The target was the Nif11 domain-containing protein from Xanthomonadaceae.

Target sequence: MSEETNGGPQPLPAGVVDRLLDLLSSDDAFRDLFSSDPASALAQVGHHADATGLAQLGQRLAVQQLAPKETIAAARDEIRASLTSGLSMQPIQLDTGGTTN

Starting minibinder: DSNLSKKEKKILIKRLMVQLIILMVKIFIYEDEKIKIKKKMKKKKKKTKKSKKRIKFLKKHIKIYEKNWKSAQKELNKLQKELQ

The two are predicted to dock like this:
């Protein structure tokens, strides 16, 4: 059993991530499913989650505009590394050139 | 204030869209583990200190990822409106 203070959940297996990225970059029906019901989409690629417990999460995180297929293909290595890593996700730095608020 | 070009805004939109995918999947993985741990504890009626610490760790990170997801979505929406 891994140490509780040092790691996130077990990352997705590389095979699951590769299948996810293949479908997100090529398959319109899968992309629609991923946007509307991510738990079901993840199950199709081999990650079997608790669909009942995750239904509310899917509603909160619904992706209104999924990245274009070519954008996902171009970012494939970055996405794969992030999803197969056991490390906590780094804070996202958004450089819009300043504050306008 | 930044005067981002149209090209720079399009690049940021693409990066934000990729980040939203990563964050969403990470949040699902963390939440799923939390749910599975909670179900295991209820079934066996065992609440160990180790399980409680793990749930607290998962909750903390889910909150951070959801905050980042919301911020990325807000910025994405803002940039898309600026390009219309």
């Amino acid at each position: 059993m891994s140490e509780e203070t040092n790691g996130g959940p077990q990352p997705l297996p590389a095979g699951v991530v590769d299948r996810l990225l293949d479908l997100l970059s090529s398959d319109d029906a899968f992309r629609d499913l991923f946007s509307s019901d991510p738990a079901s989409a993840l199950a199709q690629v081999g990650h079997h989650a608790d669909a009942t417990g995750l239904a509310q999460l899917g509603q909160r995180l619904a992706v209104q505009q999924l990245a274009p297929k070519e954008t996902i293909a171009a970012a494939r290595d970055e996405i794969r590394a992030s999803l197969t890593s056991g490390l906590s996700m780094q804070p996202i730095q958004l450089d819009t050139g300043g504050t306008t608020n | 204030d930044s005067n981002l070009s149209k090209k720079e805004k399009k690049i940021l939109i693409k990066r934000l869209m990729v980040q939203l995918i990563i964050l969403m999947v990470k949040i699902f993985i963390y939440e799923d583990e939390k749910i599975k741990i909670k179900k295991k504890m209820k079934k066996k009626k065992k609440k160990t200190k180790k399980s409680k610490k793990r749930i607290k760790f998962l909750k903390k990170h889910i909150k951070i990822y959801e905050k980042n997801w919301k911020s990325a979505q807000k910025e994405l929406n803002k940039l898309q409106k600026e390009l219309q």

All structures and binding changes were computed by a model, not measured.

## Mutant 1

I29->L/F57->V likely made the binder neither tighter nor looser than the starting design, as modelled. L29 kept target P9 and L12 and added H47, while the smaller V57 only grazed target G7. A gain and a loss may have cancelled. Neither edit was kept.

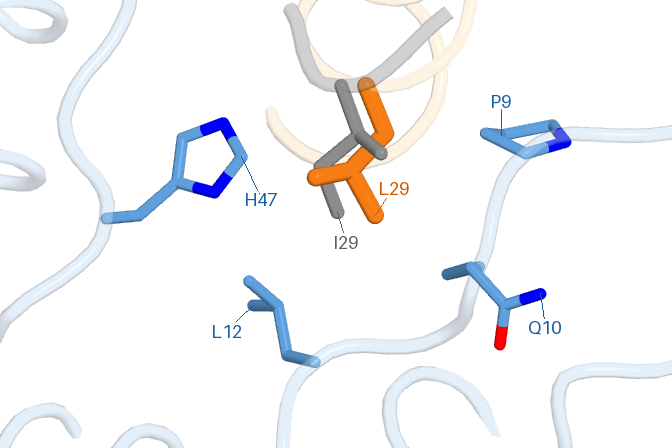
I29->L near target P9, L12 and H47, with the old side chain gray, the new one orange and target residues blue. Here and below, any dashes link polar atoms that lie close in one sampled model; the text counts only contacts that most of the models share.

## Mutant 2

The binder was changed by F28->I/D32->E, and predicted binding improved. I28 retained target P38, A39, L42 and L57, giving up L54 and G58. The longer E32 hydrogen-bonded to target H47 instead of the D50 backbone, and binder K26 gained a bond to the target S85 backbone. Either edit could have been responsible, and both were carried forward.

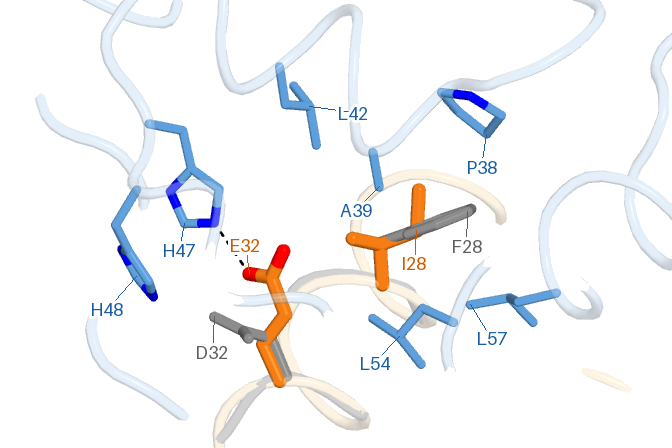
F28->I/D32->E beside target P38, A39, L42, H47 and L57.

## Mutant 3

Given I22->V/E32->D, predicted binding dropped below that of the best design so far. The shorter V22 lost target M89, and D32 left target H47 for the D50 backbone again. Reach may have mattered at either position.

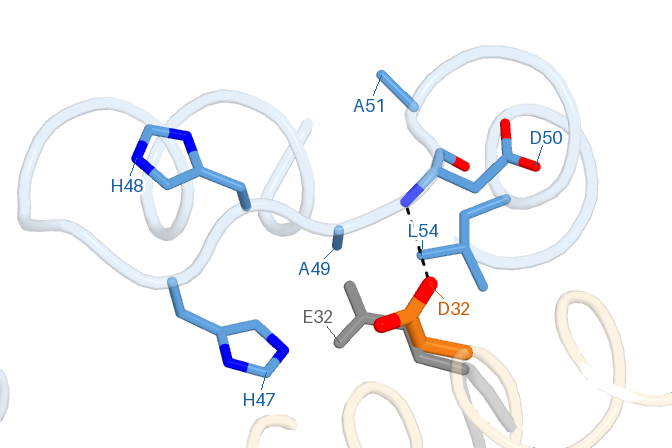
E32->D near target H47, A49, D50 and L54.

## Mutant 4

Introduced into the binder, V25->L/E32->H severely compromised predicted affinity. L25 added target L20 and L42 to F34 and L83, and H32 still hydrogen-bonded to target H47, but binder I22 and L23 lost target M89. Crowding at position 25 or the missing negative charge at 32 could have been the cause.

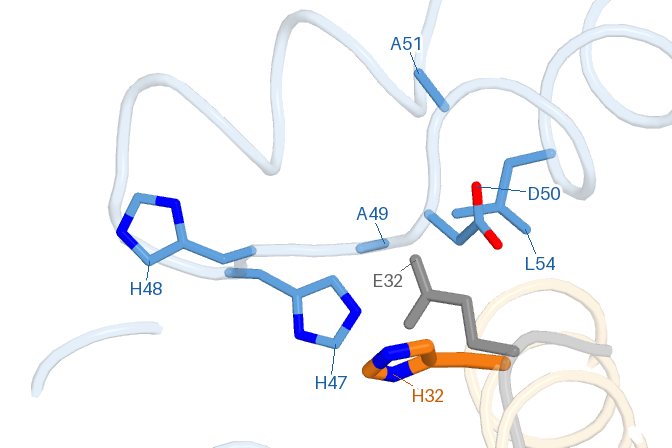
E32->H beside target H47 and A49.

## Mutant 5

It seemed that M17->I/K39->R left predicted affinity far lower. I17 kept target A67 and added T71, and R39 preserved the salt bridge to target D50, so local contacts did not explain the fall. Elsewhere, binder R15 lost its salt bridge to target E78, and binder I21 left target F34.

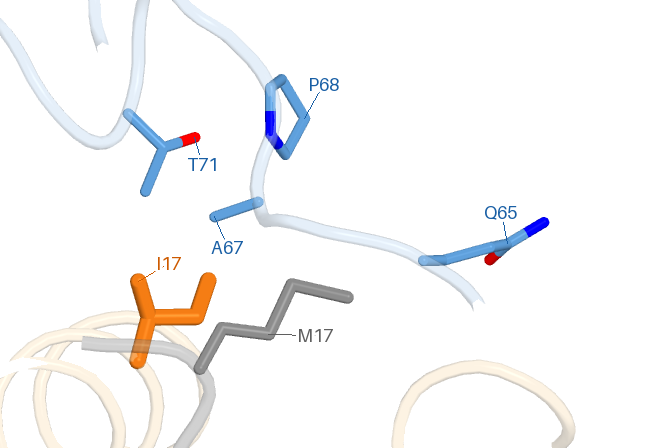
M17->I near target A67 and T71.

## Mutant 6

I27->M/E66->W made the binder, by prediction, neither tighter nor looser than the best design so far. M27 kept target L61 but lost L57. W66 lay against target R60 and L61, and this packing perhaps made up for the lost salt bridge to R60. The pair was not kept.

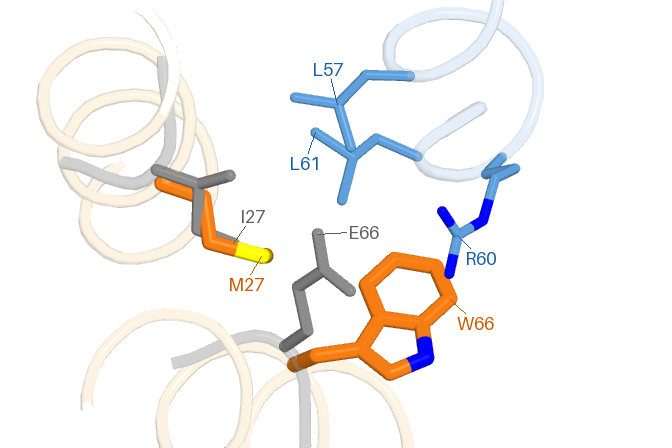
I27->M/E66->W beside target L57, R60 and L61.

## Mutant 7

The binder received E32->Q/L76->F, and predicted binding was impaired. F76 touched target Q65 as leucine had. Q32 kept the hydrogen bond to target H47 and added one to the H48 backbone. Since glutamine is close to an uncharged glutamate, charge may have mattered here, although packing on target M89 and I92 also diminished.

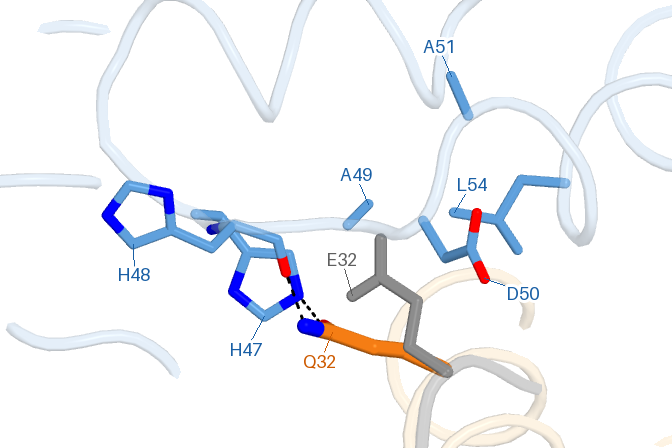
E32->Q near target H47, H48 and A49.

## Mutant 8

With Q19->N/Y30->R, computed binding dropped sharply. N19 moved from target I92 to L94. R30 kept target P9 and hydrogen-bonded to S88 but left G8, and binder I22 and L23 lost target M89. The new polar contacts apparently could not replace the lost packing.

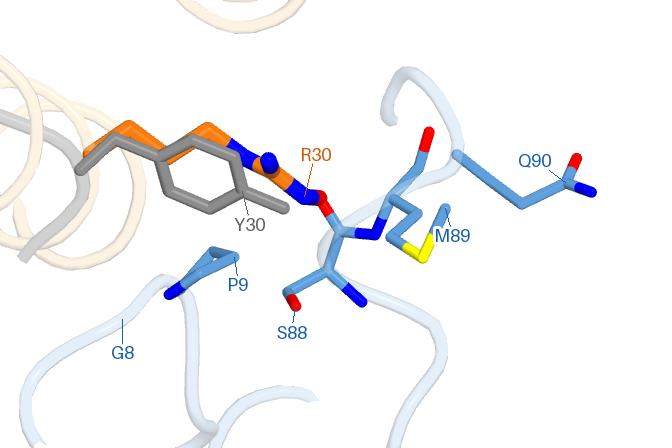
Y30->R beside target G8, P9 and S88.

## Mutant 9

Once introduced, I29->L/W69->F gave an improved predicted affinity. L29 again added target H47 to P9 and L12. The smaller F69 ring kept target L61 and gained V63, and binder Q73 bonded to the target A62 backbone, suggesting a closer fit of the binder's second helix. I29->L had been neutral alongside F57->V, but neither of the present edits was tested alone. Both were carried forward.

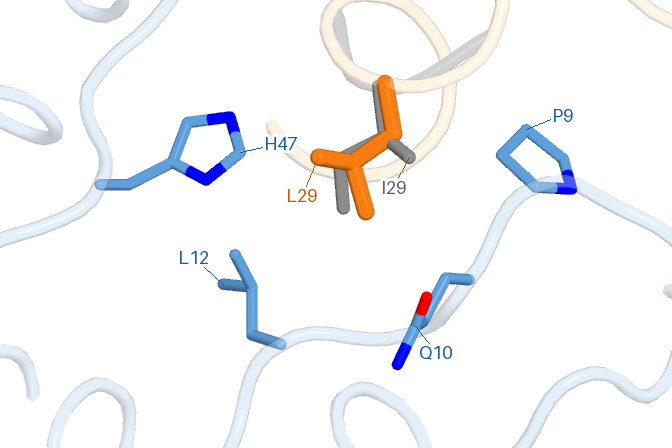
I29->L among target P9, Q10, L12 and H47.

## Mutant 10

I28->V/L58->W appeared to leave predicted affinity lower than in the new best design so far. V28 exchanged target L61 for L57, and W58 covered target G8 as well as P9. The binder shifted on the target, possibly because valine underfilled its hydrophobic site or tryptophan needed more room.

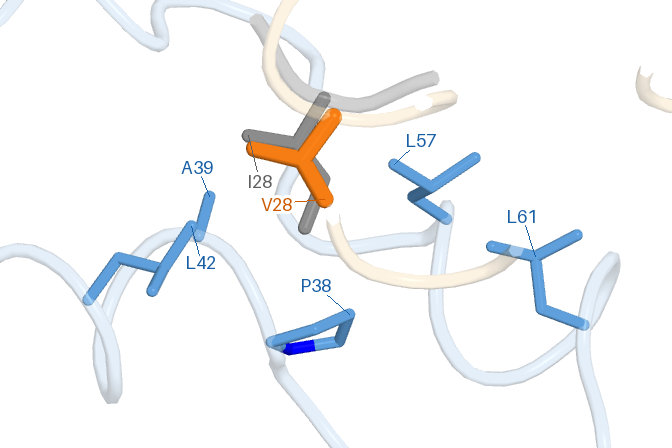
I28->V near target P38, A39, L42, L57 and L61.

## Mutant 11

M17->Q/E66->M likely made the modelled binding no tighter and no looser. Q17 kept target A67 but lost Q65. M66 traded the salt bridge to target R60 for packing on R60 and L61, again suggesting that this charge pair was replaceable. Neither edit was retained.

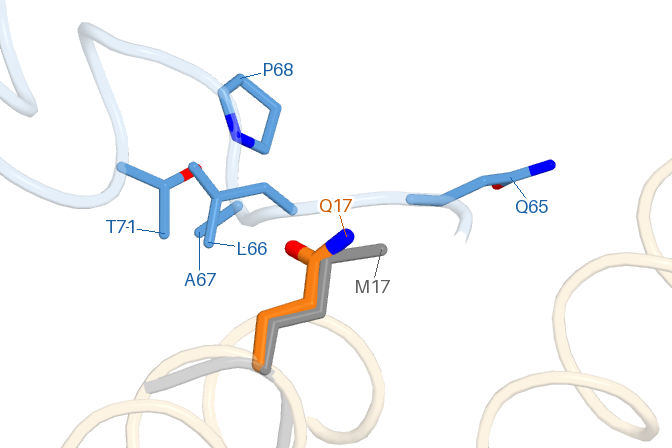
M17->Q beside target Q65 and A67.

## Mutant 12

The binder was changed by L23->R/E31->K, with no net effect on predicted binding. R23 kept target M89, added I92 and bonded to the Q90 backbone. K31 put a positive charge near target R60, where glutamate had formed a salt bridge. The first change may have offset the second, and both were set aside.

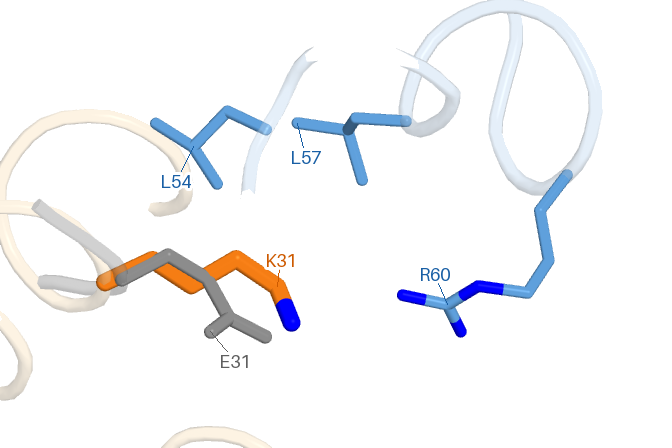
E31->K near target L54, L57 and R60.

## Mutant 13

Given M24->T/F57->M, predicted binding stayed level. T24 retained target F34 and P38, swapped V63 for L61 and hydrogen-bonded to Q64. M57 left target N6 and G7 for P91. The binder also repositioned, which blurred each edit's role. The pair was not adopted.

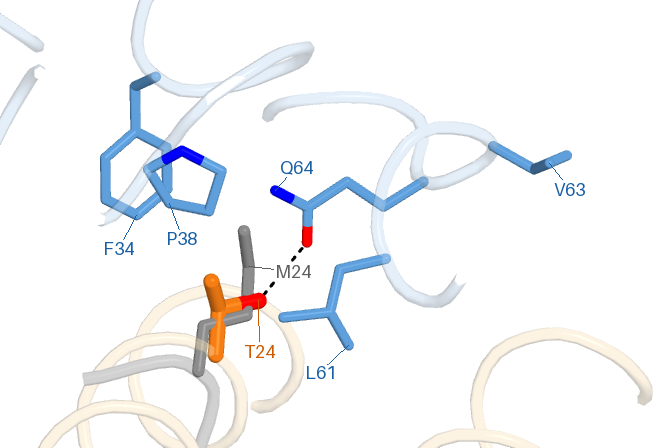
M24->T among target F34, P38, L61 and Q64.

## Mutant 14

Introducing E33->K/Q73->V conserved predicted affinity. K33 rested on target P9 as glutamate had, suggesting a contact indifferent to charge. V73 could not maintain the hydrogen bond to the target A62 backbone, at no evident cost. The best design so far was unchanged.

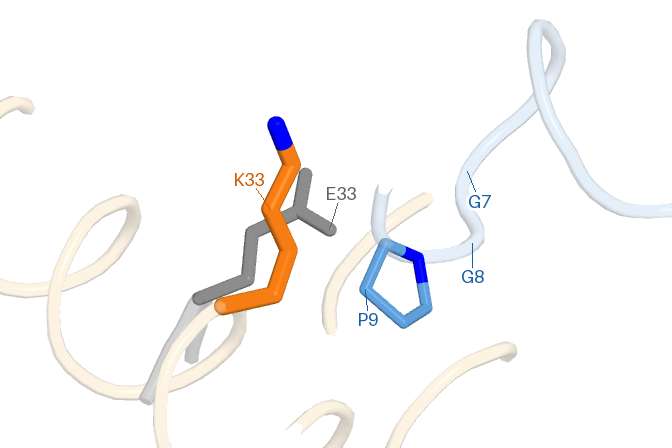
E33->K beside target G7, G8 and P9.

## Mutant 15

It seemed that Q19->D/L23->P left computed affinity lower. Q19 had packed against target M89 and I92 and bonded to the Q90 backbone, whereas D19 sat near the like charge of target E78. P23 lost target M89, and proline may also have strained the binder's helix.

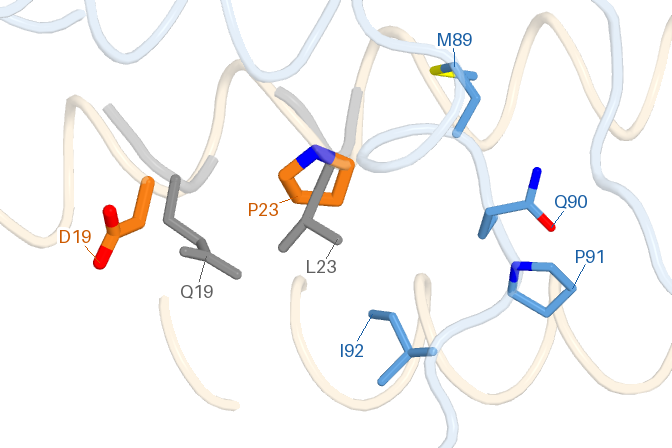
Q19->D/L23->P near target M89, Q90 and I92.

## Mutant 16

M17->E/I22->A likely made a looser binder, according to the prediction. E17 lost target Q65 but gained P68 and a hydrogen bond to T71. A22 made only glancing contact where isoleucine had packed against target I79, S82 and M89. That loss of hydrophobic bulk was a plausible cause.

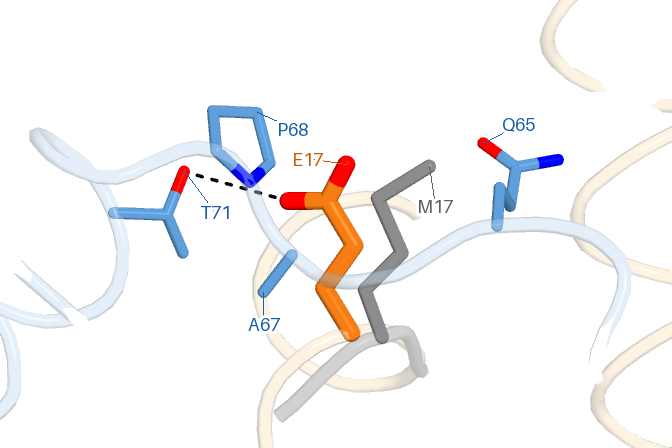
M17->E beside target Q65, A67, P68 and T71.

## Mutant 17

The binder was changed by I21->V/E33->F, and weaker predicted binding followed. V21 held target F34 but no longer reached L66 or I72, while F33 added target G8 to P9. The extra loop contact probably did not compensate for poorer hydrophobic filling, and binder R54 also lost bonds to the target backbone at T5 and G7.

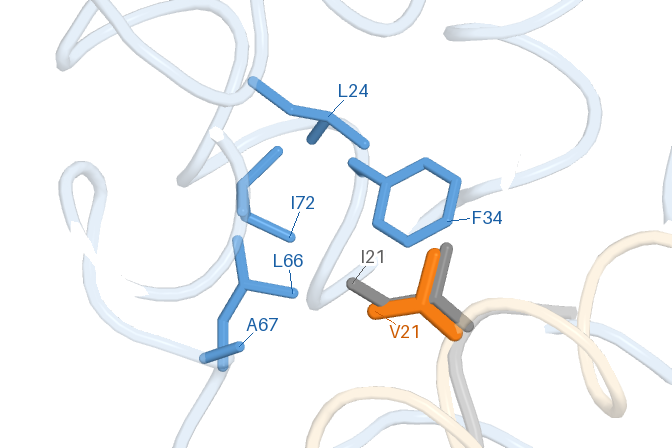
I21->V among target F34, L66 and I72.

## Mutant 18

With K14->L/Y30->F, modelled binding held steady. L14 moved from target T71 to P68. F30 lay on target G8 and P9 just as tyrosine had, suggesting that the hydroxyl was dispensable. Neither edit was kept.

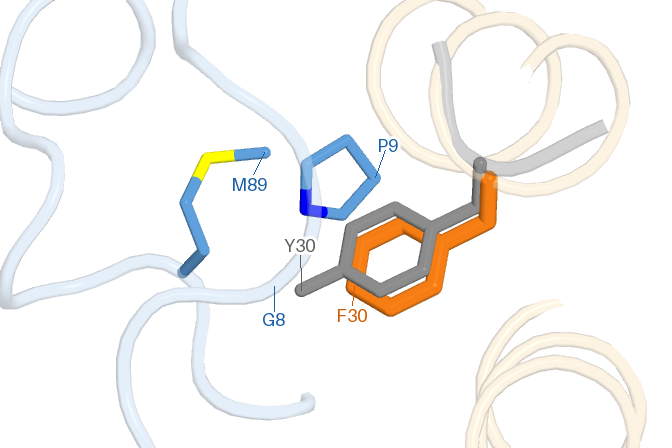
Y30->F near target G8, P9 and M89.

## Mutant 19

Introduced into the binder, E8->R/L20->K gave about the same predicted affinity. R8 brushed target T99, where glutamate had made no lasting contact. K20 replaced a faint contact with target V63 by a bond to the Q64 backbone, perhaps offset by rearranged packing nearby. The edits were not retained.

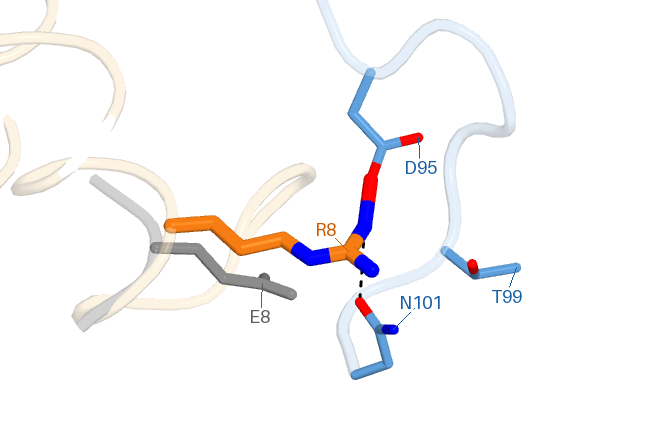
E8->R beside target D95, T99 and N101.

## Final design

Mutant 9 was the overall best. It carried F28->I/I29->L/D32->E/W69->F and was predicted to bind far better than the starting design.

Final sequence: DSNLSKKEKKILIKRLMVQLIILMVKIILYEEEKIKIKKKMKKKKKKTKKSKKRIKFLKKHIKIYEKNFKSAQKELNKLQKELQ

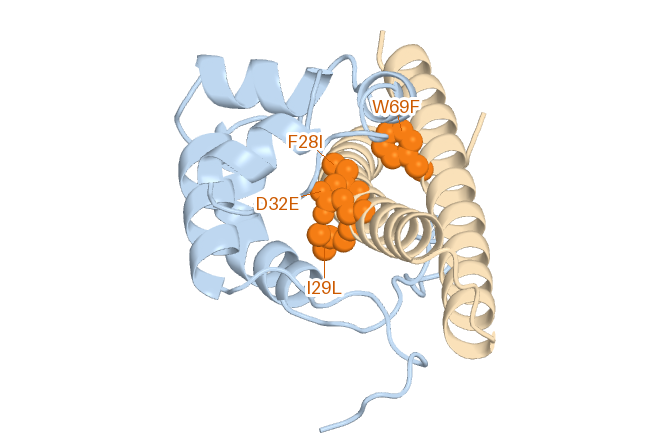
The final complex, with the target pale blue, the binder pale orange and side chains that differ from the start as orange spheres.

## What the predictions favored

Because edits came in pairs, preferences at single positions remained inferences. The predictions favored a first helix with a face of medium-sized hydrophobic side chains. Binder I21 met target F34, L66 and I72; binder I22 met target I79, S82 and M89; binder V25 met target F34 and L83; and binder I28 met target P38, A39, L42 and L61.

Around that face, they favored binder L29 and E32 against target H47, with glutamate apparently supplying both reach and charge. An aromatic ring at binder position 30 suited target G8 and P9, and binder Q19 suited the target loop from M89 to I92. On the second helix, binder F69 fitted against target L61 and V63. Salt bridges to target R60 appeared optional.

The changes to avoid, each part of a pair with weaker predicted binding, included shortening binder positions 19, 21 or 22, valine at 28, leucine at 25, proline at 23, arginine at 30, and aspartate, histidine or glutamine at 32. Added hydrogen bonds did not reliably make up for lost hydrophobic packing.